An isoleucine on a helix of the target, a bacterial LuxR family transcriptional regulator, lay among the phenylalanines of the 74-residue minibinder that began this run. All the structures and outcomes here were predicted, and none was measured.

Target sequence: MAEAPPTVFIIDDDDSLRRALERLLSAEGYAVETFASTEAYLARPPHDGLGCLLLDVAMPGIDGLALQARLARDADALPIVFLSGNADIPASVRAMKLGAVDFLTKPADDENLLAAIGAALGRRAAQLQGQARLAALSAREREVMRLVVQGLRNKQIAAQLGITEKTVKVHRAHVMEKTGARSLAELVRLVGGGGTGHQPGAV

Starting binder: MKKYHVKFSKKQQKFFIKLFEEFREELKEKGLDKSLKEFEELFEAYKKALKKKDYQQAFYNLIEMFKLVNRVLR

The predicted pose of the binder on its target:
Amino acid sequence: MAEAPPTVFIIDDDDSLRRALERLLSAEGYAVETFASTEAYLARPPHDGLGCLLLDVAMPGIDGLALQARLARDADALPIVFLSGNADIPASVRAMKLGAVDFLTKPADDENLLAAIGAALGRRAAQLQGQARLAALSAREREVMRLVVQGLRNKQIAAQLGITEKTVKVHRAHVMEKTGARSLAELVRLVGGGGTGHQPGAV
Amino acid sequence: MKKYHVKFSKKQQKFFIKLFEEFREELKEKGLDKSLKEFEELFEAYKKALKKKDYQQAFYNLIEMFKLVNRVLR
């Protein structure tokens, strides 16, 4: 049967808006969790699986852009759709440059809101698929993969792991097969990026 | 009826024109022809909206161009 429904995390200090959004999104089949502040969101248990944030820009304390910046350090952070009471050009540009999926103004047309959430969940699904491909590797395959993406050749990998070059070639072929990577460049992107064009907080 | 007041200063207009020209060239360099066509349509609509001082439309096109760039270049 179907997997658990995707979760939309709503972070907005407006009670009536949170309730209206919860009704809309629940009717569309989403699980919904709401938070009146960014601090409350940060205190939540970790979430595994499909999800995204619907995030207000202007909030007391840690505002939406500050939360985005903090979350950008986490390669596994959920995609963000902003919902803002005004069309502030500097704020919107900063949000988009940091990788937000969309920036919508209040009141948001239901169709546009649902489309933005769909896009965010699509980005998350791709992120999770990449993680699952990497997780399917054995411990030895993962060791070989790490050394391959560092640029080591089979002889060097064999020496470092205490195995034969023949065994390295076998593990290397399995890494390529299990990840679906068709080239070293694809493998490097899968391991380093983990995402679909999100610019991680490198270093 | 609530109206969002959006304005693009002349400095902002010049800055974003230059930025979007750079994105267009990056799309060309990467051979992303389908995305390039979509980007060029948004960019022309953006410039047209600025000339008409339709800043709401310009803002919409600005966001859509960033969404496209984030999807295919980032």
């Amino acid at each position: 049967m179907a997997e658990a429904p995707p979760t939309v995390f709503i972070i907005d200090d407006d009670d009536s808006l949170r309730r209206a959004l919860e009704r809309l999104l629940s009717a569309e089949g989403y699980a919904v969790e709401t938070f009146a502040s960014t601090e409350a969101y940060l205190a939540r248990p970790p979430h595994d699986g499909l999800g995204c944030l619907l995030l207000d820009v202007a909030m007391p304390g840690i505002d939406g852009l500050a939360l985005q910046a903090r979350l950008a350090r986490d390669a596994d952070a959920l995609p963000i759709v902003f919902l803002s009471g005004n069309a502030d050009i500097p704020a919107s540009v900063r949000a988009m440059k940091l990788g937000a999926v969309d920036f919508l103004t209040k009141p948001a047309d239901d169709e546009n809101l649902l489309a933005a959430i769909g896009a965010a969940l699509g980005r998350r699904a791709a992120q999770l698929q990449g993680q699952a491909r990497l997780a399917a590797l054995s411990a030895r395959e993962r060791e070989v993969m790490r050394l391959v993406v560092q640029g080591l050749r089979n002889k060097q990998i064999a020496a470092q792991l205490g195995i034969t070059e023949k065994t390295v070639k076998v593990h290397r072929a399995h890494v390529m097969e299990k990840t679906g990577a068709r080239s070293l460049a694809e493998l490097v992107r899968l391991v380093g990026g983990g995402g679909t064009g999100h610019q991680p907080g490198a270093v | 009826m609530k109206k969002y007041h959006v304005k693009f200063s002349k400095k902002q207009q010049k800055f974003f024109i230059k930025l979007f020209e750079e994105f267009r060239e990056e799309l060309k360099e990467k051979g992303l022809d389908k995305s390039l066509k979509e980007f060029e349509e948004l960019f022309e609509a953006y410039k047209k909206a600025l000339k008409k001082k339709d800043y709401q439309q310009a803002f919409y096109n600005l966001i859509e161009m960033f969404k496209l760039v984030n999807r295919v270049l980032r």

That isoleucine, I89, met the binder's V6, F8, F16 and F59. Binder helix 3 continued across the target's V93 and M96, with K67 forming a salt bridge to target D102. Each trial mutated the best design so far, the parent.

The first trial combined M1Q and L62M, and predicted affinity improved. In helix 3, L62 had only grazed target V93, whereas the longer, more flexible methionine settled against it. Q1 also brushed target K106 and P107. Better nonpolar packing seems the likelier cause, though neither mutation was tested alone. Both were carried forward.

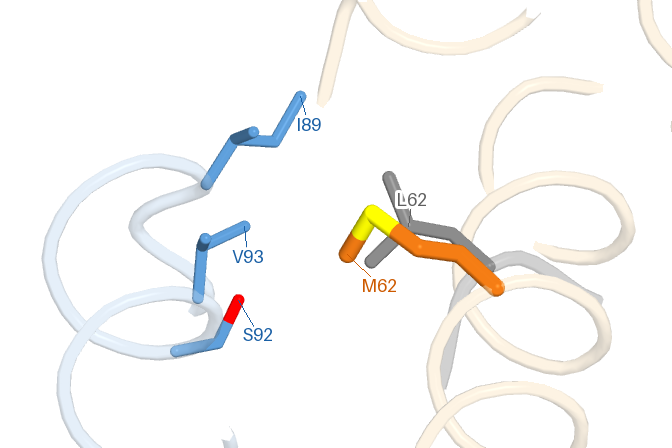
L62M beside target I89, S92 and V93, with the old side chain gray, the new one orange and target residues blue. Dashes in these pictures mark polar contacts in a single prediction; the discussion ignores those that don't recur across predictions.

With Q12E, N70M and V72I in place, the binder was expected to bind far worse. N70, in helix 3, had hydrogen-bonded to the target backbone at M96 and A100, which methionine's side chain cannot do. E12 put a charge beside nonpolar target I89 and P90, and position 72 had no steady contact either way. The lost hydrogen bonding was my main suspect.

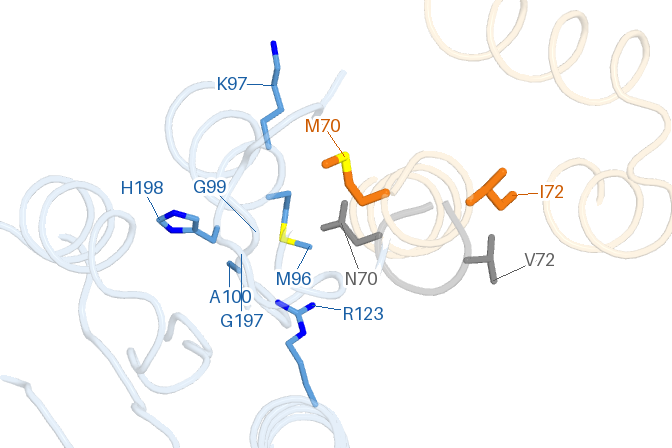
N70M and V72I, with target residues including M96, K97 and A100.

Y4L and Q12K came next, and modelled binding deteriorated sharply. Y4, in the N-terminal loop, had rested on target A87 and T105; the shorter leucine kept only A87. In helix 1, K12 traded a slight contact with target I89 for one with P90. Either the reduced packing or the new charge could have been responsible.

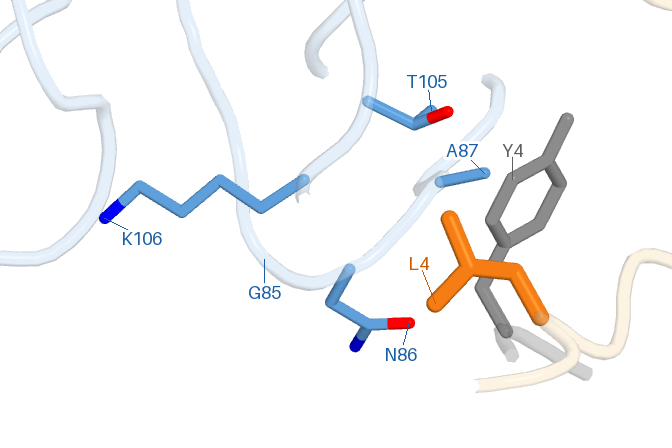
Y4L near target N86, A87 and T105.

The predicted effect of Y4M, F16A and R74K was detrimental. F16 had covered target I89 and V93 from helix 1, and alanine reached neither, probably leaving a hydrophobic gap. M4 found no steady partner, and position 74 still had none. The binder shifted, gaining I63 against target M96 but losing V6 against I89 and the N70 hydrogen bond to A100.

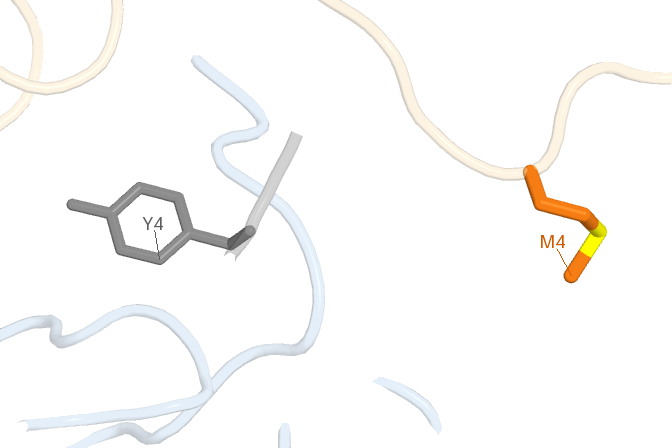
Y4M, with the old binder laid onto the new pose and no target residue close enough to draw.

For F59R with R71V, the prediction was far worse binding. F59, in helix 3, had nestled among target A87, I89, S92 and F103, while R71 had no lasting contact. The mutant could not be placed on the target with confidence, so I can only infer that a charged arginine was poorly suited to that largely nonpolar pocket.

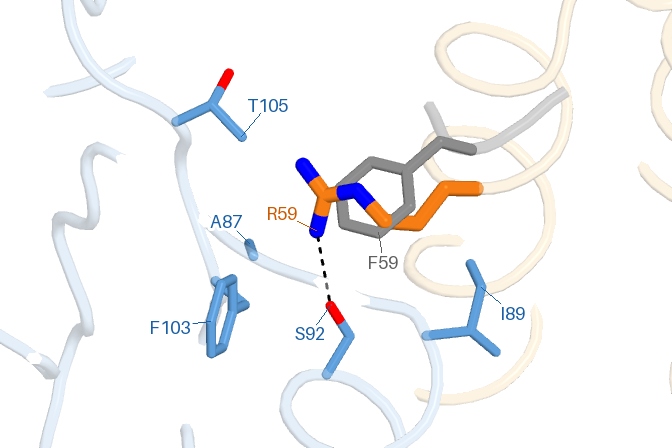
F59R with target A87, I89, S92, F103 and T105.

The computed outcome of Q1S and K2N was essentially no change. The two N-terminal residues had only skimmed target K106 and P107, and their shorter replacements lost even that. Such glancing contacts apparently contributed little, and the parent was retained.

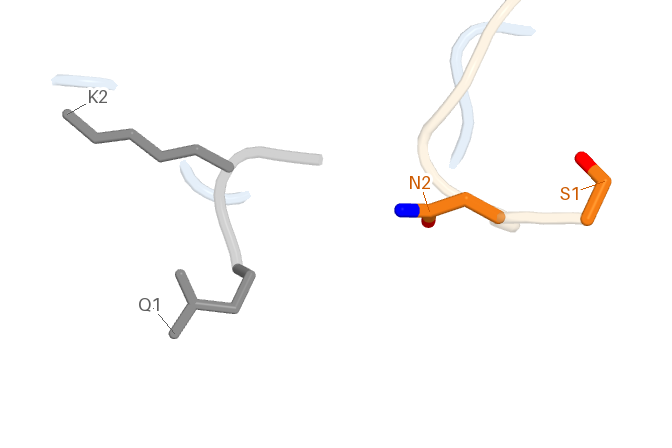
Q1S and K2N, with the old binder laid onto the new pose and no target residue close enough to draw.

After L32F, V72F and R74H, predicted affinity was compromised. None of these positions, in the loop after helix 1, in helix 3 and at the C-terminus, touched the target steadily before or after. The contacts did not explain the loss.

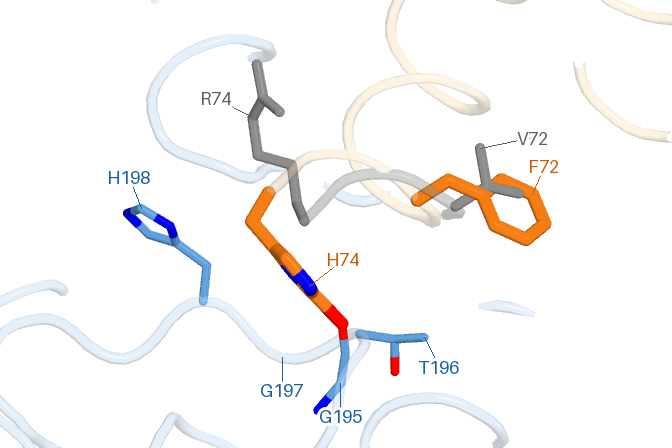
R74H and V72F near target G195, T196, G197 and H198.

Carrying K3H, Y4M and F15Y, the binder was expected to bind better. F15, in helix 1, had made no steady contact, but tyrosine added a hydroxyl that hydrogen-bonded to target K97. M4 lay against target N86 and A87, giving up the tyrosine's contact with T105, and H3 stayed clear. The hydrogen bond is an attractive explanation, although it was never isolated. All three mutations entered the parent.

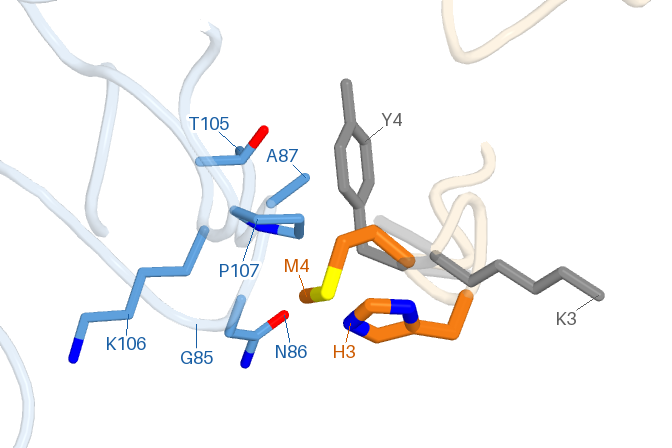
Y4M and K3H beside target G85, N86, A87, T105, K106 and P107.

With F8I and F66L, modelled binding fell steeply. I8, in the N-terminal loop, still packed against target I89. In helix 3, however, F66 had spanned target V93, M96 and K97, and leucine missed K97. The Y15 hydrogen bond to that lysine vanished too, although F59 gained target T105. The broad ring may have held the lysine's aliphatic stem in position.

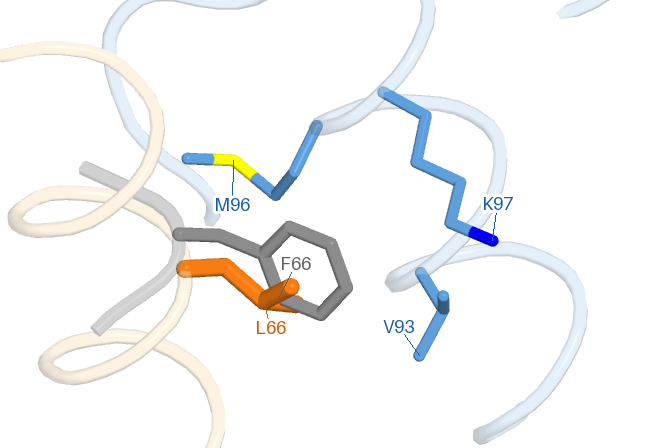
F66L against target V93, M96 and K97.

Q1N together with F8H had an unfavorable predicted effect. N1 grazed target P107 just as Q1 had. H8 stayed on target I89, but offered a smaller, more polar ring to a purely aliphatic partner, and M4 slipped off A87. Since position 1 had tolerated serine, I suspected the histidine.

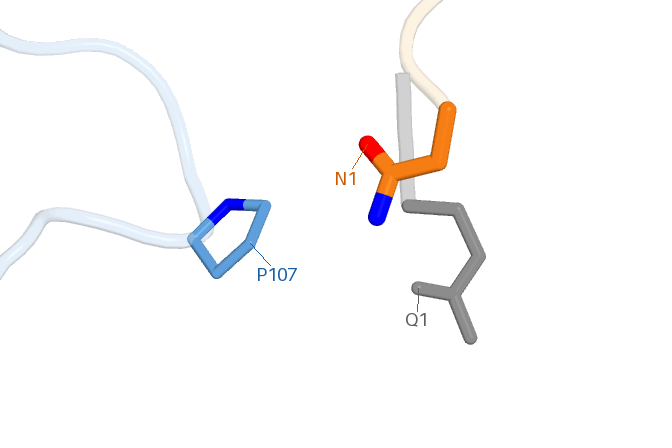
Q1N beside target P107.

For F16L with R71W, the call was better predicted binding. Leucine only brushed target I89 and V93, where phenylalanine had packed. But W71, in helix 3, lay against target R123 and R189, where R71 had made no steady contact. An indole can stack against arginines, whereas another arginine would tend to be repelled.

The pose shifted, bringing Q12 onto target I89, moving E64 away from the like-charged D102, and taking K67 off M96. The tryptophan plausibly drove the gain, though the rearrangement may have shared in it. Both mutations were kept, and in this new parent K30 and L32 also met the target.

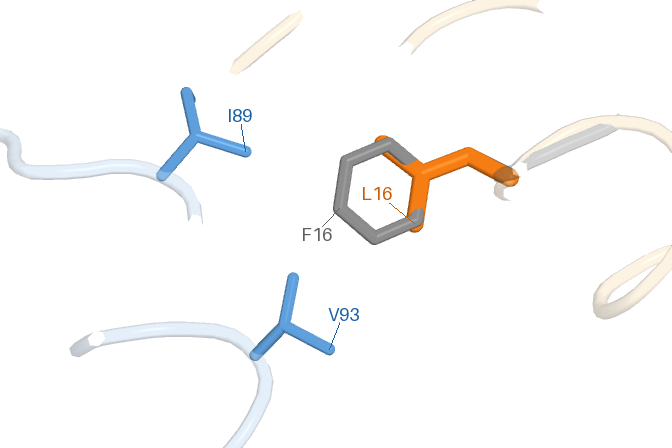
F16L near target I89 and V93, with the old binder laid onto the new pose.

The modelled outcome of L16Y and K30R was a loss. K30, in helix 1, had hydrogen-bonded to the backbone of target V149 and leaned on Q150; arginine, despite having the same charge, did neither. Y16 restored packing on target I89 and V93, and M62 gained I89, but Q12 lost it. The extra packing apparently could not make up for what was given up.

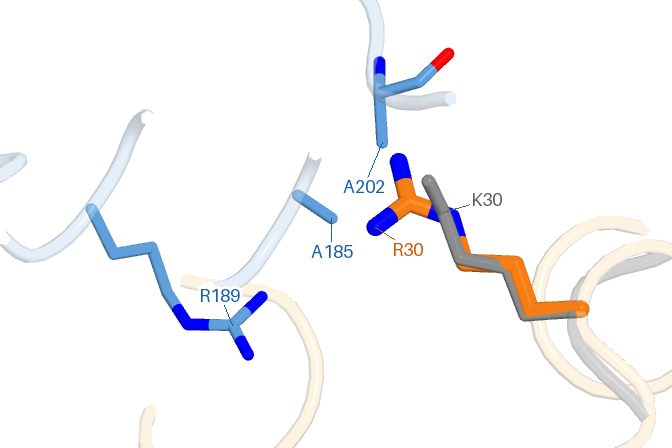
K30R with target A185, R189 and A202, the old binder laid onto the new pose.

With F66H and R74K, expected affinity declined. Histidine kept only target M96 from the phenylalanine's footprint, releasing V93 and K97, while K74 made only fleeting contacts. Binder L19 gained target K97 and M62 gained I89, but E64 returned to the vicinity of D102. A smaller, polar ring probably covered this surface less well.

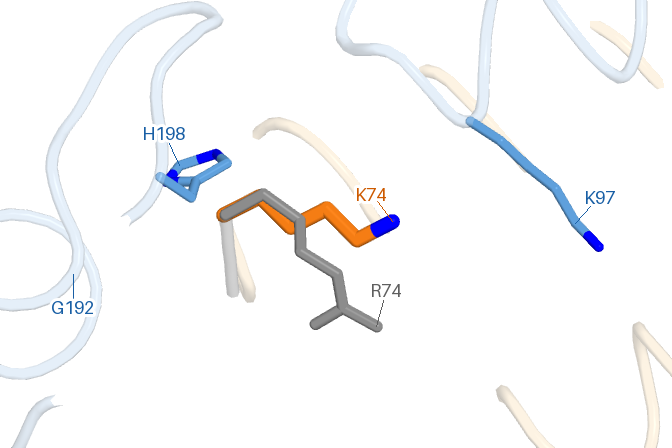
R74K near target K97, G192 and H198.

Given K30P and R74Y, the binder was predicted to bind less well. Proline gave up the lysine's contacts with target V149 and Q150, and may also have distorted helix 1. Y74 packed on target H198, where arginine had merely skirted G192 and G193, and the pose moved. As with K30R, the setback coincided with losing the backbone hydrogen bond.

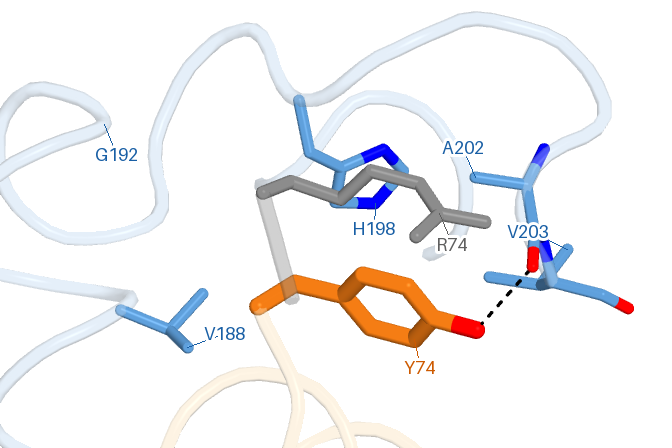
R74Y with target V188, G192, H198, A202 and V203.

F59Y, F66Q and N70A, all in helix 3, made modelled binding far worse. Y59 kept target A87 and I89 but exchanged S92 and F103 for T105, perhaps because its hydroxyl fitted the pocket poorly. Q66 lost target K97, and A70 could not hydrogen-bond to the backbone. The binder shifted, M62 moved from target V93 to I89, and W71 left both arginines. No single mutation could be blamed.

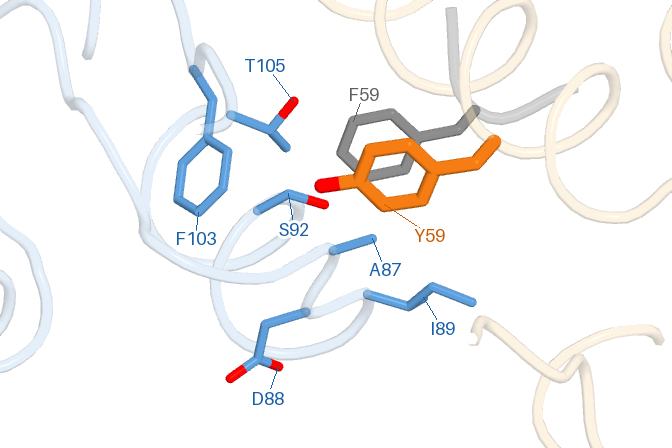
F59Y among target A87, D88, I89, S92, F103 and T105.

The best design was therefore the one from the eleventh trial, carrying M1Q, K3H, Y4M, F15Y, F16L, L62M and R71W. It was predicted to bind far better than the start, with a confidently modelled interface.

Final binder: QKHMHVKFSKKQQKYLIKLFEEFREELKEKGLDKSLKEFEELFEAYKKALKKKDYQQAFYNMIEMFKLVNWVLR

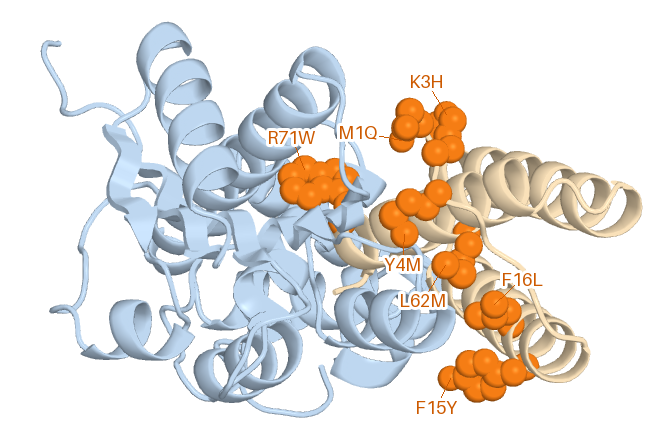
The final complex, with the target pale blue, the binder pale orange and side chains that differ from the start as orange spheres.

The predictions favored a hydrophobic core over target A87, I89, V93, M96 and F103, with phenylalanine at binder positions 8, 59 and 66, methionine at 62, and support from V6 and I63. Methionine was accommodated at 4 and leucine at 16. Around that core they favored well-placed polar groups: Y15 to target K97, K67 to D102, N70 to the backbone of M96 and A100, and K30 to the backbone of V149. At the edge, they favored tryptophan at 71 against target R123 and R189, with L32 resting on L184, A185 and V188.

Because the mutations came in groups, these preferences remain inferences. The predictions argued against smaller or more polar replacements for the core phenylalanines, alanine at 16, either charge at 12, and giving up the hydrogen bonds of K30 or N70.